# Designing a nanobody against a death-on-curing family toxin

A tryptophan near the end of the target chain marks one edge of a largely helical site that mixes hydrophobic and acidic side chains. The target is a Bacteroidota death-on-curing family toxin from a type II toxin-antitoxin system, and the binder is a nanobody.

Target sequence: MFSLEDVILYHDKAIELYGGSRGIRDYGLLDAALHRPWQTFGGEDLYPGCFEKAAAIAESVILNHPFIDGNKRTAFLLCEALLENSNYTINEETDVIYDFLIGYLWEN

Starting nanobody: QVQLVESGGGLVQPGRSLRLSCAASGYTDGLGRMAWYRQAPGKQRELVASIYMLGSTYYADSVKGRFTISRDNGKNTVYLQMNSLKPEDTAVYYCNVNGNAYWGQGTQVTVSS

Backbone model:
Amino acid sequence: MFSLEDVILYHDKAIELYGGSRGIRDYGLLDAALHRPWQTFGGEDLYPGCFEKAAAIAESVILNHPFIDGNKRTAFLLCEALLENSNYTINEETDVIYDFLIGYLWEN
Amino acid sequence: QVQLVESGGGLVQPGRSLRLSCAASGYTDGLGRMAWYRQAPGKQRELVASIYMLGSTYYADSVKGRFTISRDNGKNTVYLQMNSLKPEDTAVYYCNVNGNAYWGQGTQVTVSS
């Protein structure tokens, strides 16, 4: 699972690797994105697994646009990290899952 | 969308090496996973190797230990170093980004025996 510190770390890496301005544009929107995975409906988690929770954070970073730059790239790095945390070995199945998530986030 | 241009193919003898390059241009702010695929005549396109933004890689069993995928951070370029080439490696090689449906024309690699 990703902490505020983790998400900021991946934002910093996105800027370091691919350029842009470092920084949080709206802390309230970042905080909201980090709390979304623990939301419930009818007493049930909306995002019951660790994988779903991390994907929800990545999606919320794109939608809420909490950073000055690199929101999409930050979300993509979070997806990469999520898959590595869920599977120690990158393989062809990992590629398919990654491409599906990125396609969803890119199109929505 | 993104445009992909592969280069570096050619005709070589078994045991020799080639280095492929792929330049991505156009809308490039969403390049996550970059990959090399190949297609031999009469066969389906198959994954050869993948590389992620943080450098994690995957290789098909048939090329593991012989091929090396790499990417240039800050550039939209992916490379495939192909060593110890075999006739079975003969194919058109394509790069791809994020499993996108858009493909370039590829670069022909022919290993003659």
């Amino acid at each position: 699972m990703f902490s505020l510190e983790d998400v900021i770390l991946y934002h910093d890496k996105a800027i370091e690797l691919y350029g842009g301005s470092r920084g949080i544009r709206d802390y309230g929107l970042l905080d909201a994105a980090l709390h979304r995975p623990w939301q419930t409906f009818g007493g049930e988690d909306l995002y019951p697994g660790c994988f779903e929770k991390a994907a929800a954070i990545a999606e919320s970073v794109i939608l809420n646009h909490p950073f000055i730059d690199g929101n999409k790239r930050t979300a993509f790095l979070l997806c990469e990290a999520l898959l590595e945390n869920s599977n120690y070995t990158i393989n062809e199945e990992t590629d398919v899952i990654y491409d599906f998530l990125i396609g969803y986030l890119w199109e929505n | 969308q993104v445009q992909l241009v592969e280069s570096g193919g050619g005709l070589v003898q078994p045991g020799r090496s080639l280095r492929l390059s792929c330049a991505a241009s156009g809308y490039t702010d969403g390049l996550g996973r970059m990959a090399w695929y190949r297609q031999a005549p009469g066969k389906q396109r198959e994954l050869v190797a993948s590389i992620y933004m943080l450098g994690s890689t995957y290789y098909a069993d048939s090329v593991k230990g012989r091929f090396t995928i790499s990417r240039d951070n800050g550039k939209n370029t992916v490379y495939l170093q192909m060593n110890s080439l075999k006739p079975e490696d003969t194919a058109v090689y394509y790069c791809n980004v994020n499993g996108n449906a858009y493909w370039g024309q590829g670069t022909q690699v022919t290993v003659s025996s």

All structures and binding effects here are computed, not measured. Numbering is sequential along each chain, with no antibody scheme. Each step makes substitutions in the incumbent, the best nanobody so far.

## Step 1: Y27R/Y52R/N98Y

Binder Y27 (CDR1) rests on target W106, and N98 (CDR3) on target I102. Y52 (CDR2) packs against target E80, I90, D95 and Y98 and hydrogen-bonds to D95. Predicted outcome: loss of affinity. No reliable pose emerges, so the cause is uncertain, though arginine may be a poor fit for the partly hydrophobic surroundings of position 52.

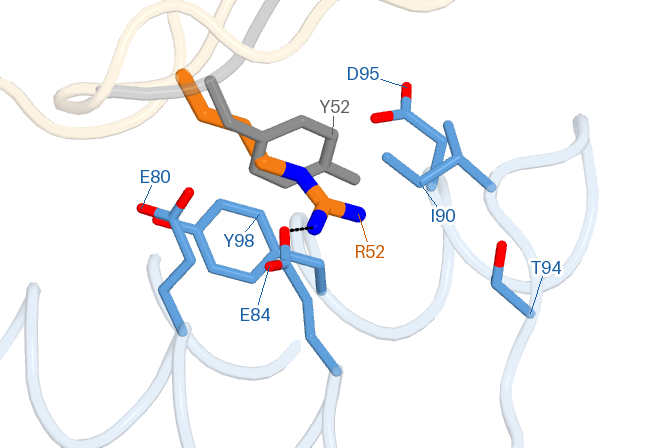
Y52R near target E80, I90, D95 and Y98, with the old side chain gray, the new one orange and target residues blue. Dashes in these pictures mark polar contacts in a single prediction; the text goes by what most predictions agree on, which may be fewer bonds.

## Step 2: Y52M/G55K/Y58W

All three positions lie in CDR2. Beside Y52, G55 grazes target E80, and Y58 lies on target I90, N91 and E92. The predicted effect is that binding gets much weaker. The complex cannot be modelled confidently, and no single substitution can be blamed.

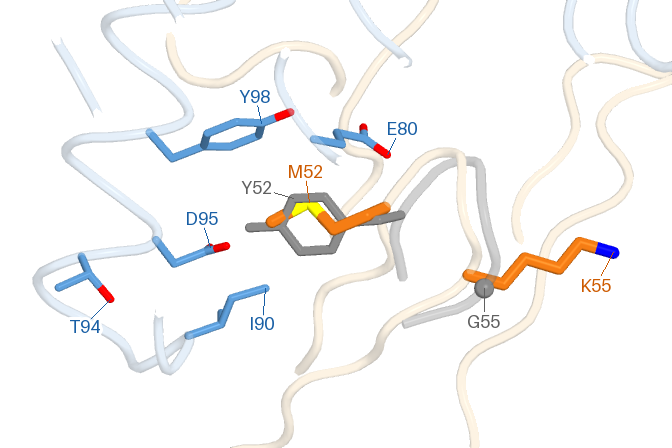
Y52M and G55K near target E80, I90, D95 and Y98.

## Step 3: Y27N

This time only the tyrosine on target W106 changes. The variant looks like neither a better nor a worse predicted binder, and the incumbent stays. Asparagine still touches W106, suggesting that this contact does not need an aromatic ring.

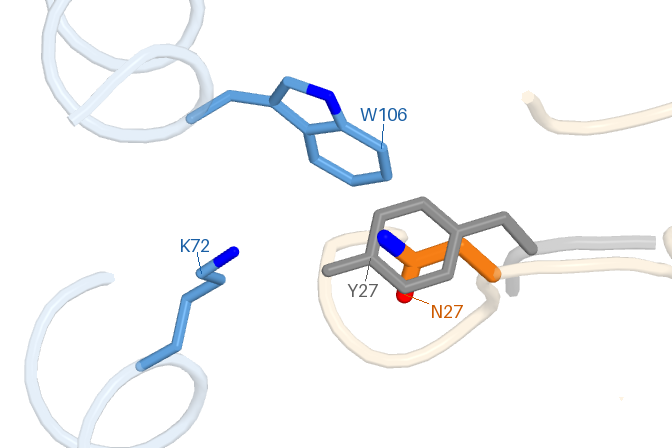
Y27N near target K72 and W106.

## Step 4: Y27F/R33H/L54V

Y27 changes together with R33 (CDR1), which forms salt bridges to target D95 and D99, and L54 (CDR2), which packs on target K13, L77 and E80. Predicted outcome: lower affinity, with no dependable pose. Histidine is shorter than arginine and mostly neutral, so lost salt bridges are one plausible cause.

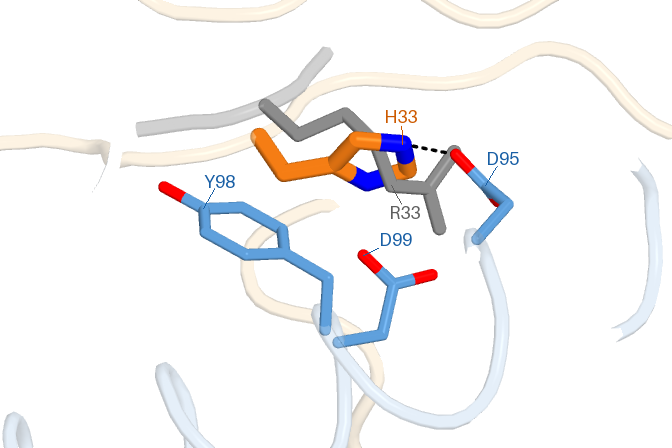
R33H near target D95, Y98 and D99.

## Step 5: G99K

Binder G99 (CDR3) makes a backbone hydrogen bond to target D99. Binding is expected to get neither stronger nor weaker, so the incumbent stays. Lysine keeps the bond and packs on D99, and binder D29 pairs with target R73. However, binder Y27 leaves W106 and Y52 loses some contact with D95, so gains and losses may cancel.

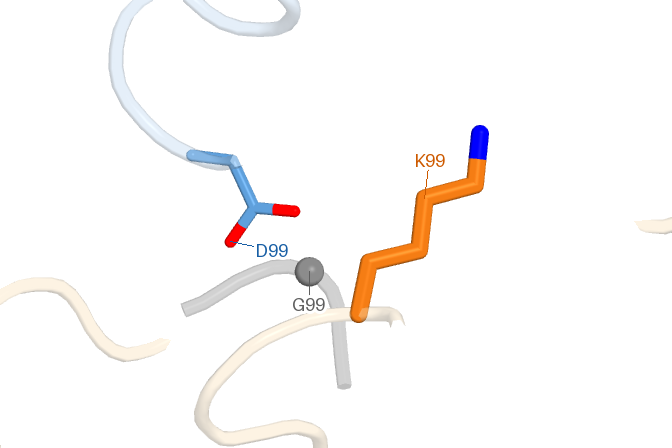
G99K beside target D99.

## Step 6: D29R/R33K/N98Y

Binder D29 (CDR1) brushes target R73 and W106, R33 bridges the two aspartates, and N98 touches target I102. The variant looks like a much worse binder in the prediction, and its placement is uncertain. Arginine at 29 might repel R73, and lysine at 33 might not span both aspartates, but neither effect is isolated.

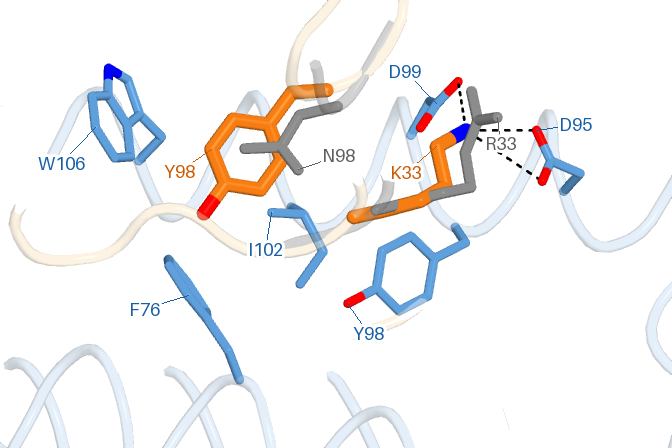
R33K and N98Y near target D95, Y98, D99, I102 and W106.

## Step 7: R33N/S50H/T57S

Both R33 and S50 (CDR2) bond to target D95, while T57 (CDR2) only skims target I90. Predicted outcome: a large loss of affinity. No trustworthy pose is available to inspect, but replacing two partners of D95 at once may leave that carboxylate poorly satisfied.

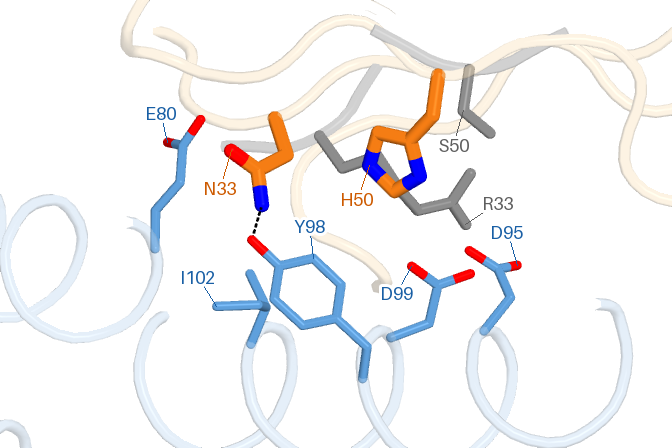
R33N and S50H near target D95, Y98 and D99.

## Step 8: G30L/G32M/Y58F

In CDR1, G30 lies just against target F76 and W106, and G32 against target Y98. Y58 covers the target's I90 to E92 stretch. The computed effect is weaker binding. The model settles on no clear pose; larger side chains could crowd the glycine positions, or the hydroxyl of Y58 could matter.

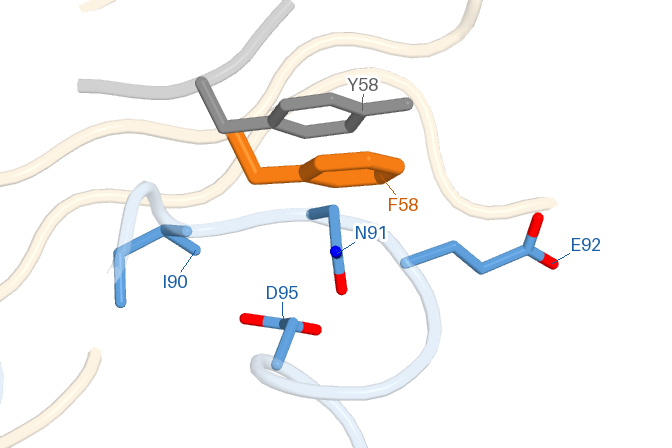
Y58F near target I90, N91 and E92.

## Step 9: Y27M/T28Q/Y52M

Y27 touches target W106, T28 (CDR1) grazes target R73, and Y52 bonds to target D95. The variant is predicted to bind about as well as the incumbent, which stays. M27 and Q28 keep the old contacts. M52 loses D95 but still packs on target E80, I90 and Y98, while binder N98 and Y102 reach W106. Hydrophobic bulk at 52 thus seems able to do much of the job, and Y52M alone is unlikely to explain step 2.

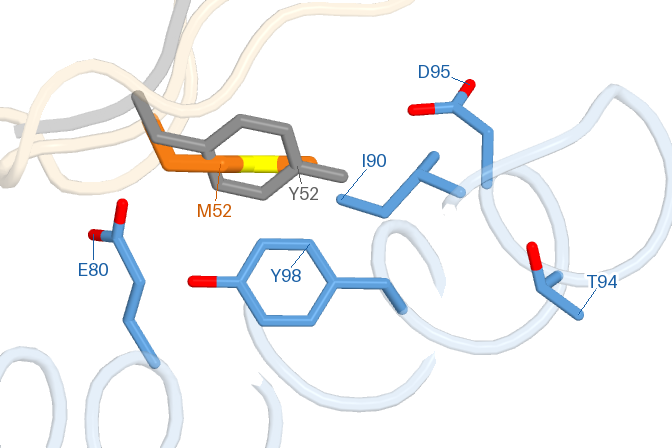
Y52M among target E80, I90, D95 and Y98.

## Step 10: G32P/Y52W/N98L

G32 scarcely meets target Y98, Y52 sits among target E80, I90, D95 and Y98, and N98 touches target I102. Predicted outcome: a large gain of affinity, making this the incumbent.

P32 now packs on target F76, I102 and W106, and L98 on W106. W52 extends to target L83 while keeping a hydrogen bond to D95. Binder D29 also forms a salt bridge with R73. Better burial of hydrophobic surface is the likely reason, perhaps helped by proline stiffening the loop, but the credit belongs to the set.

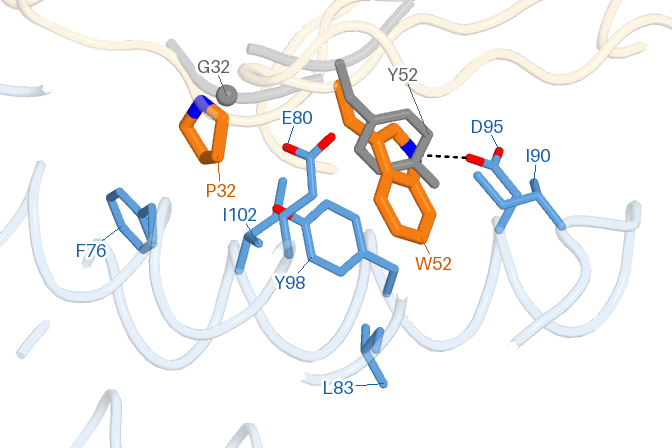
Y52W and G32P near target F76, E80, L83, I90, Y98 and I102.

## Step 11: S50N/W52N/L98I

S50 and W52 both bond to target D95, and L98 lies on target W106. Binding is expected to get much weaker. N50 bonds to the backbone of I90 instead, N52 touches only E80, and I98 shifts to target Y98 and D99. Binder R33 also loses packing. A small polar residue probably cannot fill the space that tryptophan occupied.

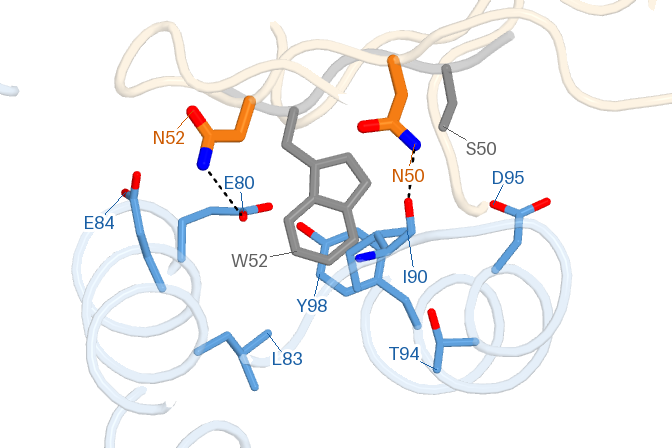
W52N and S50N near target E80, L83, I90, D95 and Y98.

## Step 12: Y27K/W52I/G55H

Y27 rests on target W106, W52 spans target E80, L83, I90 and Y98, and G55 grazes E80. The variant looks like a far worse predicted binder than the incumbent. K27 lands near the like charge of target K72, I52 reaches only E80, and H55 finds no steady partner. Binder S56 also loses its bonds to E80. Repulsion and the short reach of branched isoleucine may both contribute.

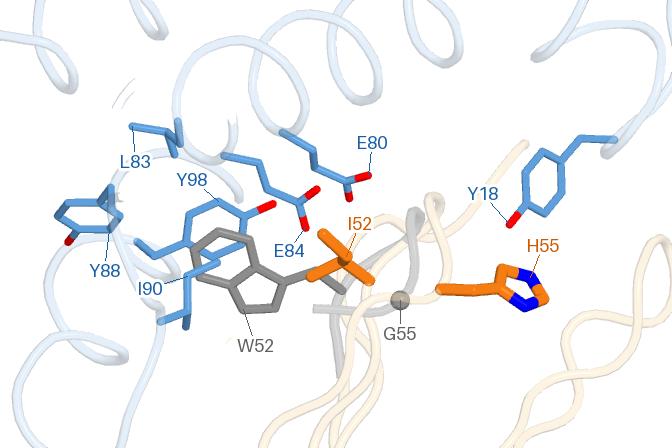
W52I and G55H near target E80, L83, I90 and Y98.

## Step 13: V97L

V97 (CDR3) has no steady contact with the target. Predicted outcome: essentially unchanged affinity, so valine stays. L97 just reaches target W106, and binder L98 and Y102 gain packing. Losing the D29 salt bridge to R73 and the W52 contact with L83 may offset this.

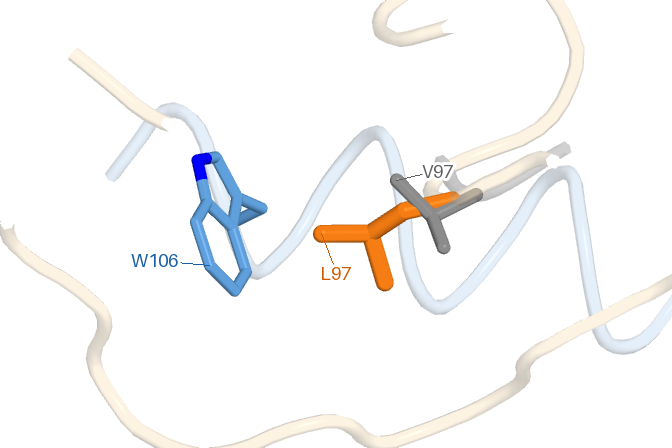
V97L near target W106.

## Step 14: S56T/V97L/G99K

S56 (CDR2) hydrogen-bonds to target E80 through side chain and backbone, V97 makes no stable contact, and G99 bonds to target D99. The predicted effect is stronger binding, and this becomes the incumbent.

T56 keeps the E80 bonds and adds packing on target I90, as its extra methyl group would allow. L97 and binder V2 and Y102 pack on W106, while K99 retains the backbone bond. V97L and G99K were each neutral alone, the latter in an earlier background, so the gain may come from threonine or from the combination.

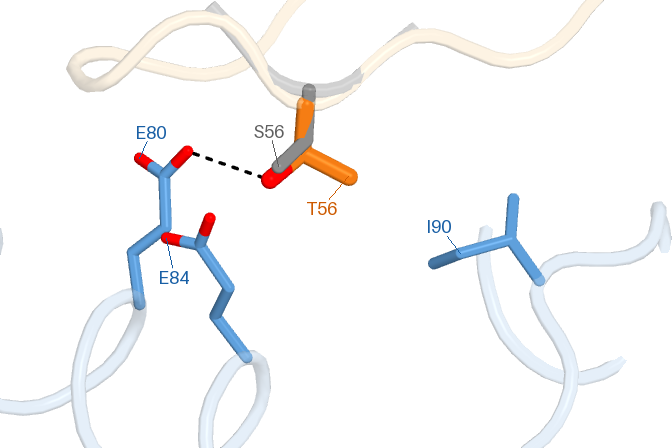
S56T near target E80, E84 and I90.

## Step 15: R33L

R33 forms salt bridges with target D95 and D99 and packs on target Y98. The variant is predicted to be a much worse binder, and no convincing pose is found. This substitution isolates position 33, and leucine cannot pair with carboxylates. The earlier losses with histidine, asparagine and even lysine are consistent with a need for arginine's reach and guanidinium group.

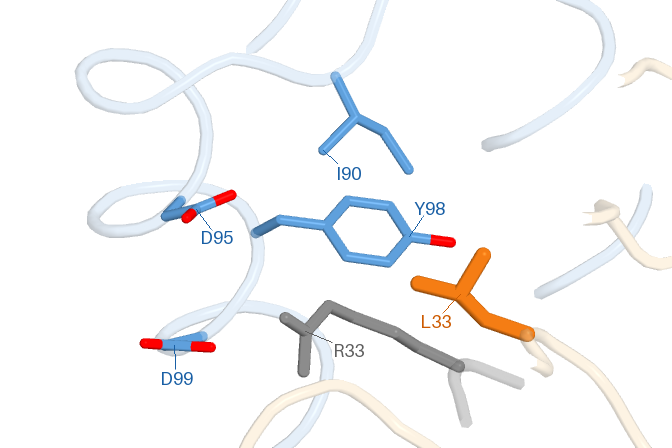
R33L near target D95, Y98 and D99.

## Step 16: W52Y/K99S/A101S

W52 packs on target E80, L83, I90 and Y98, K99 bonds to target D99, and A101 (CDR3) has no lasting contact. Predicted outcome: a large loss of affinity. Y52 keeps a D95 bond but misses L83, while binder L54 loses target A81 and G55 its backbone bond to E80. S99 adds a bond to D99, and S101 finds no partner. The smaller ring may seat CDR2 less well, though the lost lysine charge could also matter.

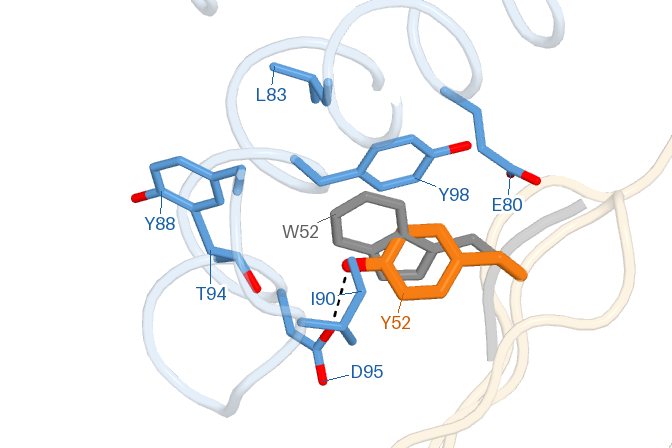
W52Y among target E80, L83, I90, D95 and Y98.

## Step 17: Y27N

Y27 still lies on target W106, now alongside binder P32, L97 and L98. Binding is expected to get stronger, and the variant becomes the incumbent. N27 only brushes W106, but binder D29 now packs there and forms a salt bridge with target K72, and M53 reaches target R73.

The same substitution was neutral in step 3. With other residues now covering W106, removing the ring may let CDR1 settle more favorably. A substitution's value can depend on its background.

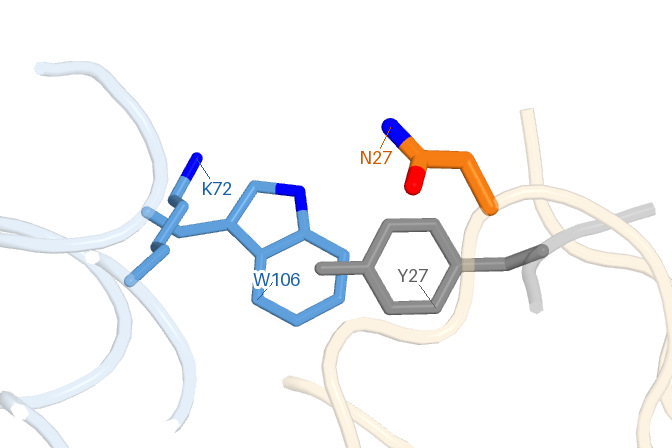
Y27N beside target K72 and W106.

## What this target wants

The best design carries Y27N/G32P/Y52W/S56T/V97L/N98L/G99K. It is predicted to bind far better than the starting nanobody, with a confidently modelled interface.

Final nanobody: QVQLVESGGGLVQPGRSLRLSCAASGNTDGLPRMAWYRQAPGKQRELVASIWMLGTTYYADSVKGRFTISRDNGKNTVYLQMNSLKPEDTAVYYCNLLKNAYWGQGTQVTVSS

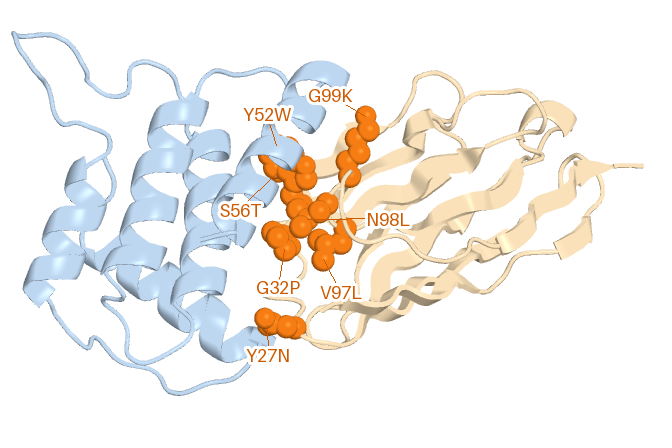
The final complex, with the target pale blue, the binder pale orange and side chains that differ from the start as orange spheres.

The predictions favor arginine at binder position 33 to pair with target D95 and D99, with S50 also bonding to D95. At 52 they favor tryptophan, which covers target L83, Y88, I90 and Y98 while donating a hydrogen bond. The backbone of binder residues 53 to 56 and the T56 hydroxyl hold target E80, as M53 and L54 cover L77 and Y58 lies along I90 to E92.

On the hydrophobic patch of target F76, I102 and W106, the favored arrangement is proline at 32 with leucines at 97 and 98. Once these are present, a small neutral residue at 27 is preferred, with D29 facing target K72.

The predictions argue against replacing R33, putting short side chains at 52, or placing positive charge at 27 or 29 near target K72 and R73. Only the first warning rests on a single substitution; the others are inferred from combinations.